Designing a minibinder against an RNA 2',3'-cyclic phosphodiesterase

The target is RNA 2',3'-cyclic phosphodiesterase from Thermoprotei, or possibly one domain of it.

Target sequence: MVRLFIAIEIEDEDVLRRVIALRDEVLGCSKEREVKGVEDENIHLTLRFIGEVSESLVPAIINCLDRCSKYSQFTMELRGVGVFPSLSRPRVIWVGVKGGASELKTLRGVLDDCLRDIKRPEHQEFVPHITIARVKRRISGSCLRDFIMSHSDDLVGTSRVTKVVLKRSILKPQGPEYIDIHTVKLKGV

Starting binder sequence: MKKEPFIMEMAKEDKKILKLAKRYEKEGKVRLVYKGNDVYVYLANPEPLENMEDFEFELDQLY

Backbone model:
């Protein structure tokens, strides 16, 4: 059995550093480990979660991912921070995607259609986002609300999307390690 | 004896998250502890730690 997901990486190093800085800022709201940040090397956009599957299905999943090669490279615009489900009960803290969101949704649709016979998606809606932290315990005070409001429409940066990556997750004592199984290059323009 | 890893705290009103947590409980992957309006999620012993990561991934996708 292997644990898989399909990811879009932040390929621009300056943009990645800005996302990391936002994560570090919001971690400042946590005093008793209420908020857990995503590790620097693990920050990504999840295009399609797959989960635990038989290793025998990996070739079919790779064939599905290869369909993305027909689609052009594009620029994704990282803009704003937000939470799910709401500011009153925040659980997932994220950086949003504005420009490039429709291209990401198109790629997700290709994968959902192809993977339907292998692994059905558990959730219908796809909202492109980059998780930077998760709230494990209730946070008191206004710190998190102030963070979200102050950055709600900040331009974090733009980054080219040139590839889609199938990743394997392996849990180590220090946290998850992601290993690239297969990379599909999007069509150059 | 063995300490079950803590995953997260939620409220009963967090309907989508609670539905996810109850699915994991039904599958034997997590244990839920109810205290008033709060729900505490633990990895069920002896379940592999990878089930914590899977829960967090699915949490990110609920919204």
């Amino acid at each position: 059995m292997v644990r898989l997901f399909i990811a879009i990486e932040i390929e621009d190093e300056d943009v990645l550093r800005r996302v990391i800085a936002l994560r570090d800022e919001v971690l400042g709201c946590s005093k008793e480990r209420e908020v857990k940040g995503v590790e620097d090397e693990n920050i990504h956009l999840t295009l399609r979660f797959i989960g635990e599957v038989s290793e025998s299905l990996v070739p079919a999943i790779i064939n599905c991912l290869d369909r993305c090669s027909k689609y052009s490279q594009f620029t994704m615009e990282l803009r704003g921070v937000g939470v799910f489900p709401s500011l009153s009960r925040p659980r997932v803290i994220w950086v949003g995607v504005k420009g490039g969101a429709s291209e990401l949704k198109t790629l997700r649709g290709v994968l959902d259609d192809c993977l339907r016979d292998i692994k059905r998606p558990e959730h219908q809606e796809f909202v492109p986002h980059i998780t930077i932290a998760r709230v494990k315990r209730r946070i008191s005070g206004s710190c998190l609300r102030d963070f979200i409001m102050s950055h709600s429409d900040d331009l974090v940066g733009t980054s080219r999307v040139t590839k889609v990556v199938l990743k394997r997750s392996i849990l180590k004592p220090q946290g998850p390690e992601y290993i690239d199984i297969h990379t599909v290059k999007l069509k150059g323009v | 004896m063995k300490k079950e890893p803590f995953i997260m705290e939620m409220a009963k009103e967090d309907k989508k998250i609670l539905k996810l947590a109850k699915r994991y409980e039904k599958e034997g992957k997590v244990r839920l502890v109810y205290k008033g309006n709060d729900v505490y999620v633990y990895l069920a012993n002896p379940e592999p730690l990878e089930n914590m990561e899977d829960f967090e991934f699915e949490l990110d996708q609920l919204y």

Every structure and effect described here comes from a computed prediction of the interface, not from measurement.

Problem: What happens when the starting binder takes the edits D14->G + E56->D + F57->R?

Solution: The variant is a poorer predicted binder, so the start remains the running best. Glycine at loop position 14 gives up salt bridges to target R89 and R91. In the binder's second helix, the shorter D56 keeps its salt bridge to target K136 but loses the one to R134. Binder F57 rests against target F5, H44, F49 and Y178. Arginine keeps the two phenylalanines and hydrogen-bonds to target H44 and T46, but brings positive charge close to R134. Any of these edits could contribute to the loss.

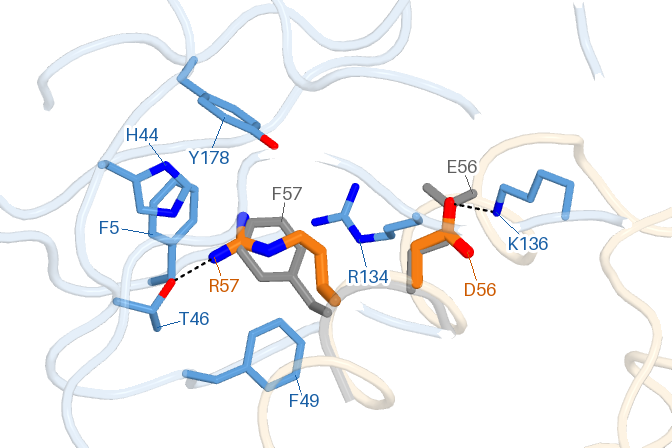
F57->R and E56->D near target F5, H44, F49, R134 and K136, with old side chains gray, new ones orange and target residues blue. The close-ups each come from a single predicted structure, whose polar contacts are dashed; some don't hold up in repeat predictions, and the text doesn't count them.

Problem: How does the binder fare with E13->Q + N51->D, which removes one negative charge and adds another?

Solution: The pair is predicted to boost binding and is carried forward. Loop position 13 only grazes target R89 with either side chain. In the second helix, binder N51 hardly reaches target R3, whereas the similarly sized aspartate forms a salt bridge with it. That charge pair is a plausible explanation, although neither edit is tested alone.

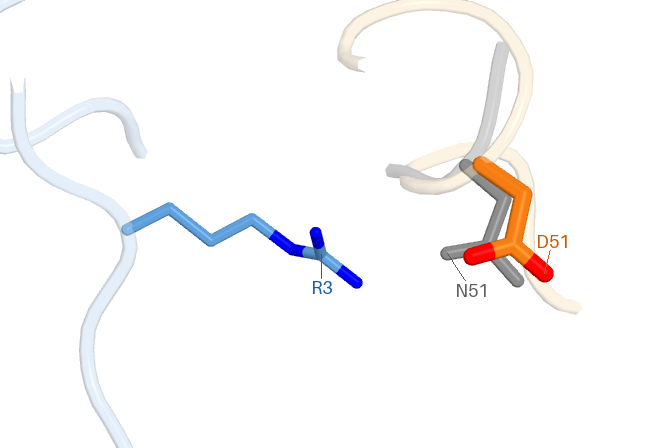
N51->D beside target R3.

Problem: What should we expect from I7->Q + E56->W?

Solution: This variant comes out behind in the prediction and is set aside. Position 7, in the binder's first strand, brushes target K136 before and after. Tryptophan at 56 spreads across target R91, R134 and K136 but cannot keep glutamate's salt bridge to R134, and binder E50 loses contact with target R3 and L171. The bulky ring may sit awkwardly among these basic side chains, though its effect cannot be separated from the strand edit.

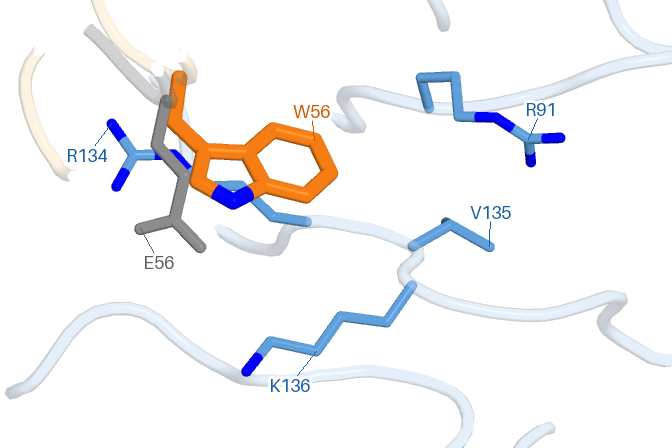
E56->W among target R91, R134, V135 and K136.

Problem: D38->E lengthens an acidic side chain in the binder's third strand by one carbon. What follows?

Solution: A predicted loss follows, and aspartate stays. Both acids form a salt bridge with target R138. Elsewhere, binder E9 no longer lies against that arginine, and binder I17 parts from target P85. Perhaps the longer side chain holds the arginine in a less useful position, which would mean that reach matters here as well as charge.

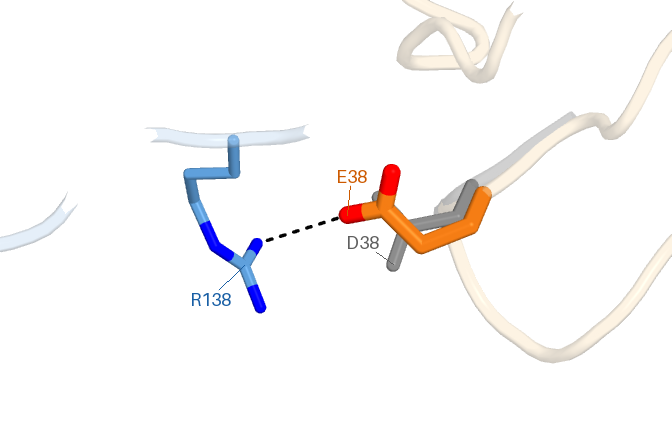
D38->E next to target R138.

Problem: Where does I17->P + D38->A + Y63->W leave the design?

Solution: It falls far behind in the prediction and is dropped. No reliable bound arrangement emerges, so we can reason only from the old contacts. Binder I17 touches target P85 and R91 from the first helix, which proline could distort. Alanine at 38 cannot form the salt bridge to target R138, and tryptophan at the binder's tail may crowd target F84 and P85. We cannot tell which matters most.

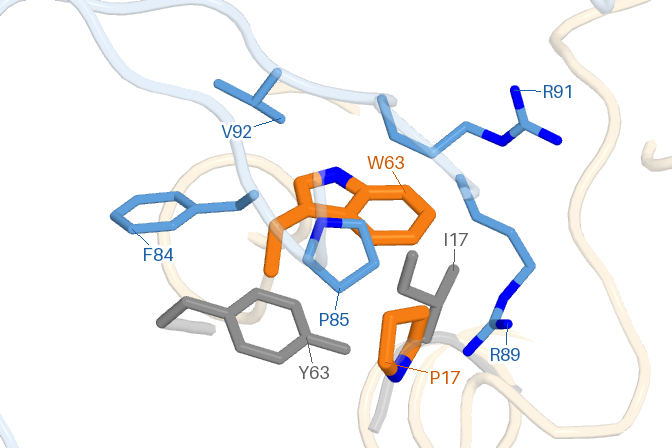
Y63->W and I17->P laid onto the earlier design's pose, near target F84, P85 and R91.

Problem: What does Y63->L do by itself at the binder's last position?

Solution: It gives a predicted gain and joins the running best. Tyrosine lies against target F84 and P85, while leucine keeps F84 and reaches W94, V127 and H129. Binder K16 and I17 also settle against target F84, and binder D14 against target P85. This single edit earns the credit, probably because a compact, branched side chain fits this largely nonpolar patch better than a ring with a hydroxyl group.

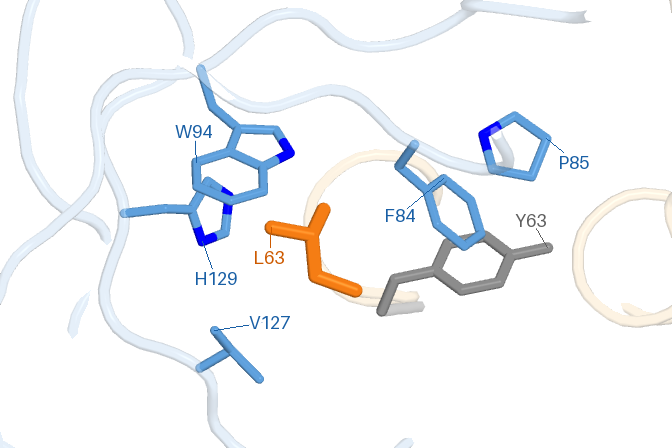
Y63->L with target F84, P85, W94, V127 and H129.

Problem: How does the second helix respond to D51->Y + D60->E?

Solution: These edits are predicted to diminish binding sharply, and neither is kept. In this comparison, position 51 only skims target R3 with either residue, though tyrosine removes a complementary charge. Binder D60 hydrogen-bonds to target H129 and T131 and forms a salt bridge with R134. Glutamate keeps all those partners, so the local contacts do not explain so large a drop. The recently gained contacts with target F84 and P85 disappear, however, suggesting that the binder is seated less well.

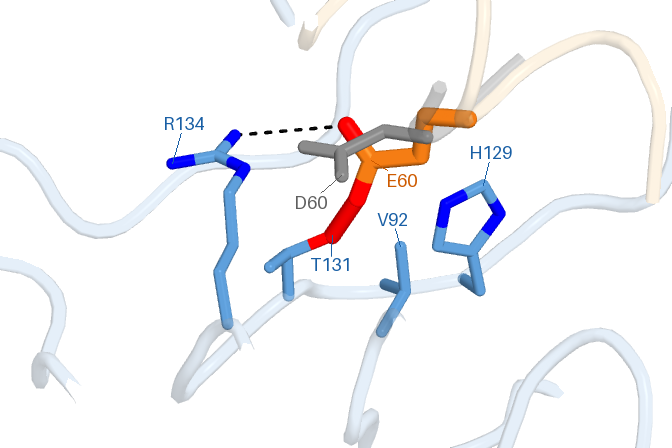
D60->E amid target V92, H129, T131 and R134.

Problem: Suppose two charged residues become neutral, with R23->F + E50->T. What is the result?

Solution: The result is a large predicted loss, leaving the running best unchanged. Binder R23, in the first helix, lies against the oppositely charged target E122. Binder E50, in the second, leans on target R3 and L171. The variant cannot be placed with confidence, so any cause is conjecture: phenylalanine may suit an acidic neighbor poorly, or threonine may weaken the helix.

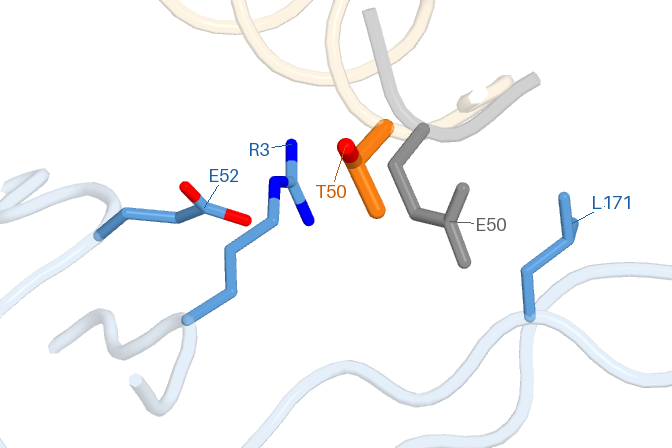
E50->T near target R3, E52 and L171.

Problem: Which way does M10->F + Q61->M move the design?

Solution: The variant comes out ahead in the prediction and becomes the running best. Position 10, in the first strand, stays at the fringe of target R91. In the second helix, binder Q61 touches target H123, and methionine extends that contact to T46. Binder D54 also gains contact with target F49. A flexible nonpolar side chain at 61 seems the likelier contributor, but an effect from position 10 cannot be excluded.

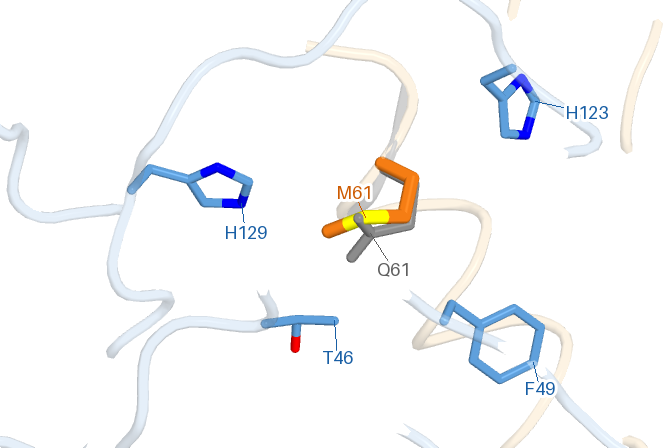
Q61->M with target T46, F49, H123 and H129.

Problem: E9->Q turns an acid in the first strand into an amide. How much does that matter?

Solution: Predicted binding is about the same, and glutamate is retained. Glutamine loses the salt bridge to target R138 but adds a hydrogen bond to target R91. It preserves the backbone pairing with target K136, the contact with R137 and the hydrogen bond to the backbone of R138. This network may matter more than the charge, or the new bond may offset the lost one.

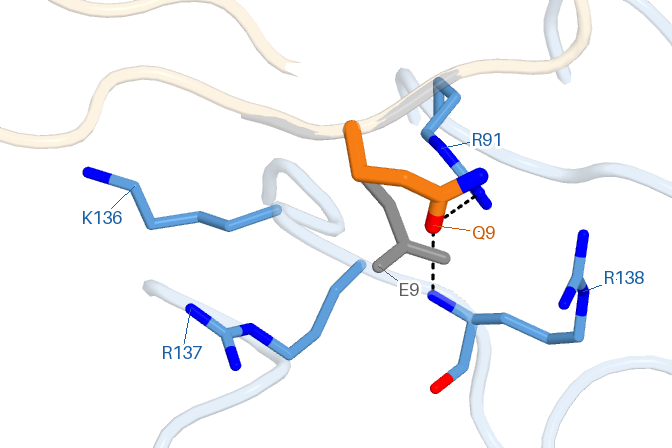
E9->Q alongside target R91, K136, R137 and R138.

Problem: What comes of I7->E + Q13->S + L59->Y?

Solution: This is a far poorer predicted binder, and it is discarded. In the running best, the backbone of binder I7 hydrogen-bonds to target K136, binder Q13 touches target R89, and binder L59 meets target V92 from the second helix. Tyrosine might be too large for that last spot, but with three edits and no trustworthy model of the complex, the cause remains open.

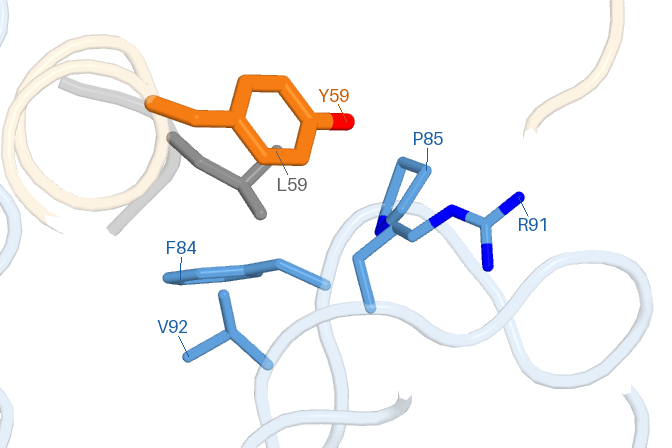
L59->Y near target F84, P85, R91 and V92.

Problem: What is the effect of P48->S + E50->L + E56->L, in the second helix and the loop before it?

Solution: The set is predicted to boost binding, and all three edits go forward. Position 48 gives up a marginal touch on target R3. Leucine at 50 keeps glutamate's contacts with target R3 and L171, adds S169 and I170, and makes a backbone hydrogen bond to R3. Leucine at 56 stays against target R134 while giving up salt bridges to it and to K136. Better nonpolar packing along the target's strands may outweigh those lost charge pairs, though no edit is isolated.

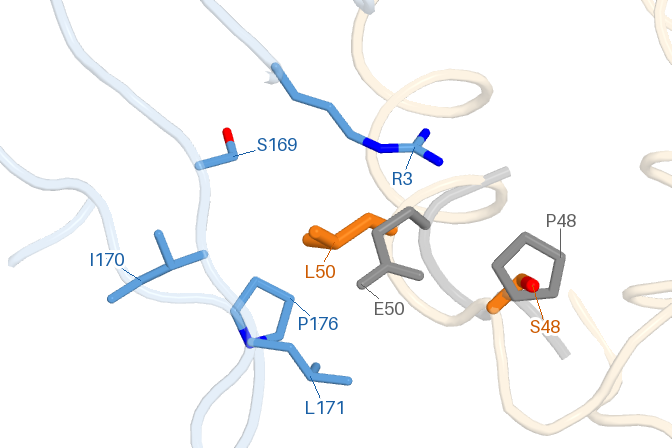
E50->L and P48->S by target R3, S169, I170, L171 and P176.

Problem: How do the edits F6->W + E9->R play out near the binder's amino terminus?

Solution: They bring a large predicted loss and are not adopted. Binder F6, in a loop, rests on target K136 and R137, while binder E9 bonds with target R91, K136 and R138. The variant has no dependable pose to inspect. Since neutral glutamine is tolerated at 9, losing the acid is unlikely to be the whole story. Arginine may be repelled by this basic patch, or tryptophan may not fit.

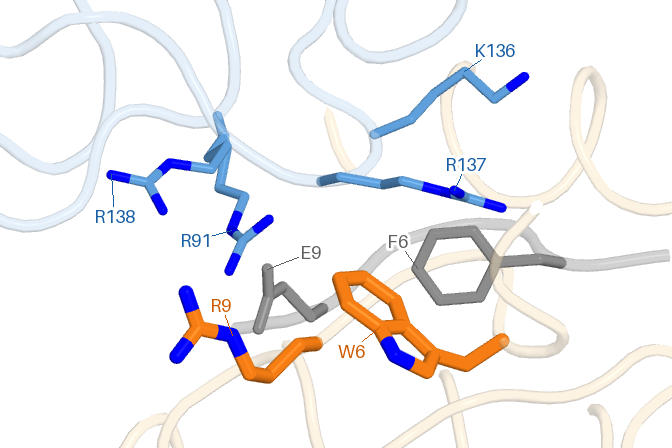
E9->R and F6->W facing target R91, K136, R137 and R138.

Problem: M61->L trades one nonpolar side chain for another. Where does it land?

Solution: It lands about level in the prediction, so methionine stays. Both residues contact target T46 and H123, with leucine touching F49 in place of F126. A few contacts elsewhere lapse without a clear cost. The position appears to accept either of these medium-sized hydrophobic shapes.

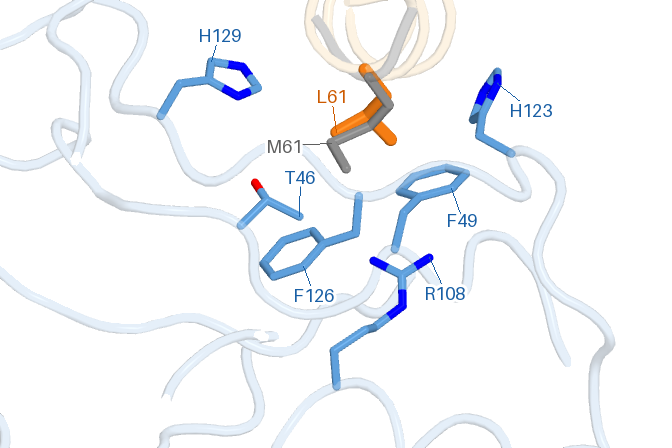
M61->L among target T46, F49, H123 and F126.

Problem: What about F57->M, one helical turn away?

Solution: Predicted binding hardly changes, and the running best keeps phenylalanine. Methionine holds on to target F5 and F49 but lets go of H44, T46 and Y178, while binder E53 gains packing against that tyrosine. An aromatic ring therefore seems optional. The earlier arginine also touches both target phenylalanines, so its charge may be the difference, although it comes with other edits.

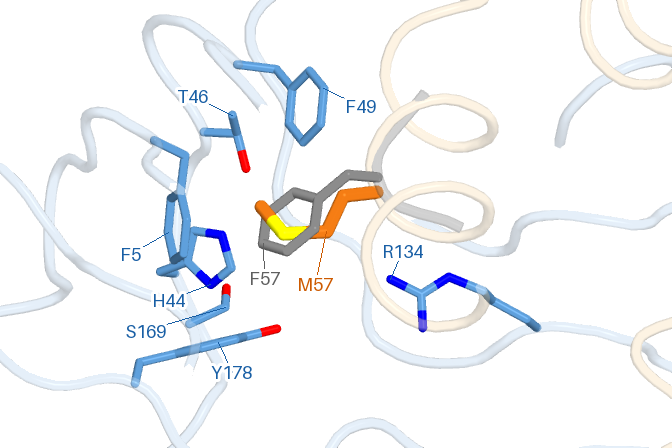
F57->M with target F5, H44, T46, F49 and Y178.

Problem: How does D38->F + L62->K compare with the running best?

Solution: It is predicted to diminish binding and goes no further. Phenylalanine at 38 lies against target R138 but cannot form aspartate's salt bridge. At the end of the second helix, lysine at 62 keeps leucine's contact with target F84, loses H123 and forms a salt bridge with E122. The new charge pair apparently does not repay what is lost, though either edit could be responsible.

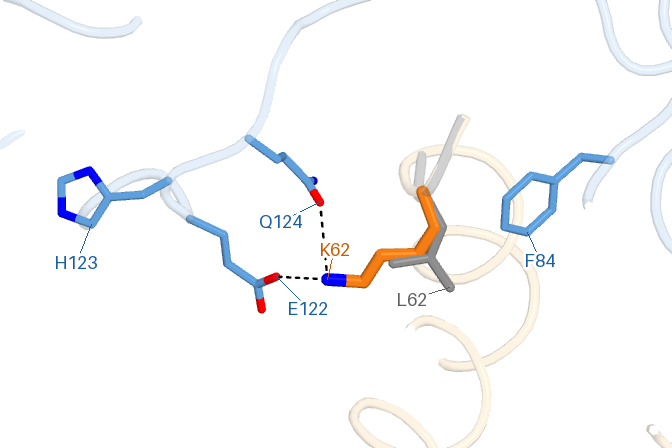
L62->K beside target F84, E122, H123 and Q124.

Problem: What happens with M8->S + E58->H?

Solution: The variant comes out far behind in the prediction and is rejected. In the first strand, binder M8 lies along target R91 and K136, and serine replaces that packing with hydrogen bonds. Histidine at 58, in the second helix, keeps contact with target F49 and adds a hydrogen bond to E122. The whole binder shifts: its D14 and K16 leave target P85 and F84, and its E53 approaches the like-charged target E39. New salt bridges to target K36 and E52 seem insufficient to compensate, and either edit might drive the shift.

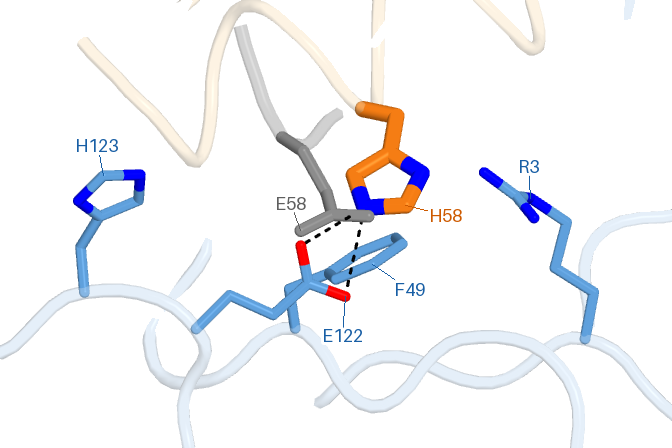
E58->H near target R3, F49, E122 and H123.

The overall best design carries M10->F + E13->Q + P48->S + E50->L + N51->D + E56->L + Q61->M + Y63->L, and it is a far better predicted binder than the start, with a confidently modelled interface.

Final binder sequence: MKKEPFIMEFAKQDKKILKLAKRYEKEGKVRLVYKGNDVYVYLANPESLLDMEDFLFELDMLL

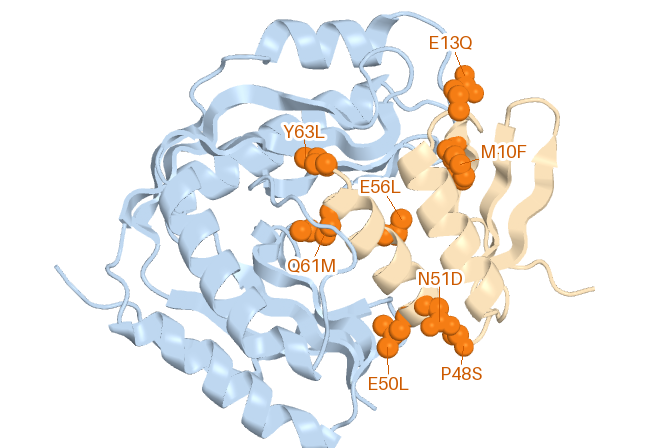
The whole final complex, with the target pale blue, the binder pale orange and the side chains that differ from the start as orange spheres.

What, then, does this target want from a binder? The predictions favor an interface carried mainly by the second helix and tail, with well-fitted nonpolar side chains. Leucine at binder position 63, against target F84, W94, V127 and H129, has the most direct support. Position 57 takes phenylalanine or methionine against target F5 and F49, and position 61 takes methionine or leucine against target T46 and H123. Leucines at 50 and 56 belong to a favored combination, meeting target S169 to L171 and target R134 respectively. Binder L59 and L62 complete this face.

The predictions also favor keeping short acids opposite the target's arginines: binder D38 with target R138, binder D51 and D54 with target R3, binder D60 with target R134, and binder D14 with target R89. Around the first strand, the favored design keeps binder F6 and M8 against target K136, with glutamate or glutamine at 9 pairing with that residue's backbone.

The predictions argue against lengthening the acid at binder position 38. More tentatively, since these edits come in groups, they disfavor positive charge at 9, 57 or 62, larger aromatic rings at 6 or 63, bulky aromatics at 56 or 59, a longer acid at 60, a small polar residue at 8, and proline in the first helix.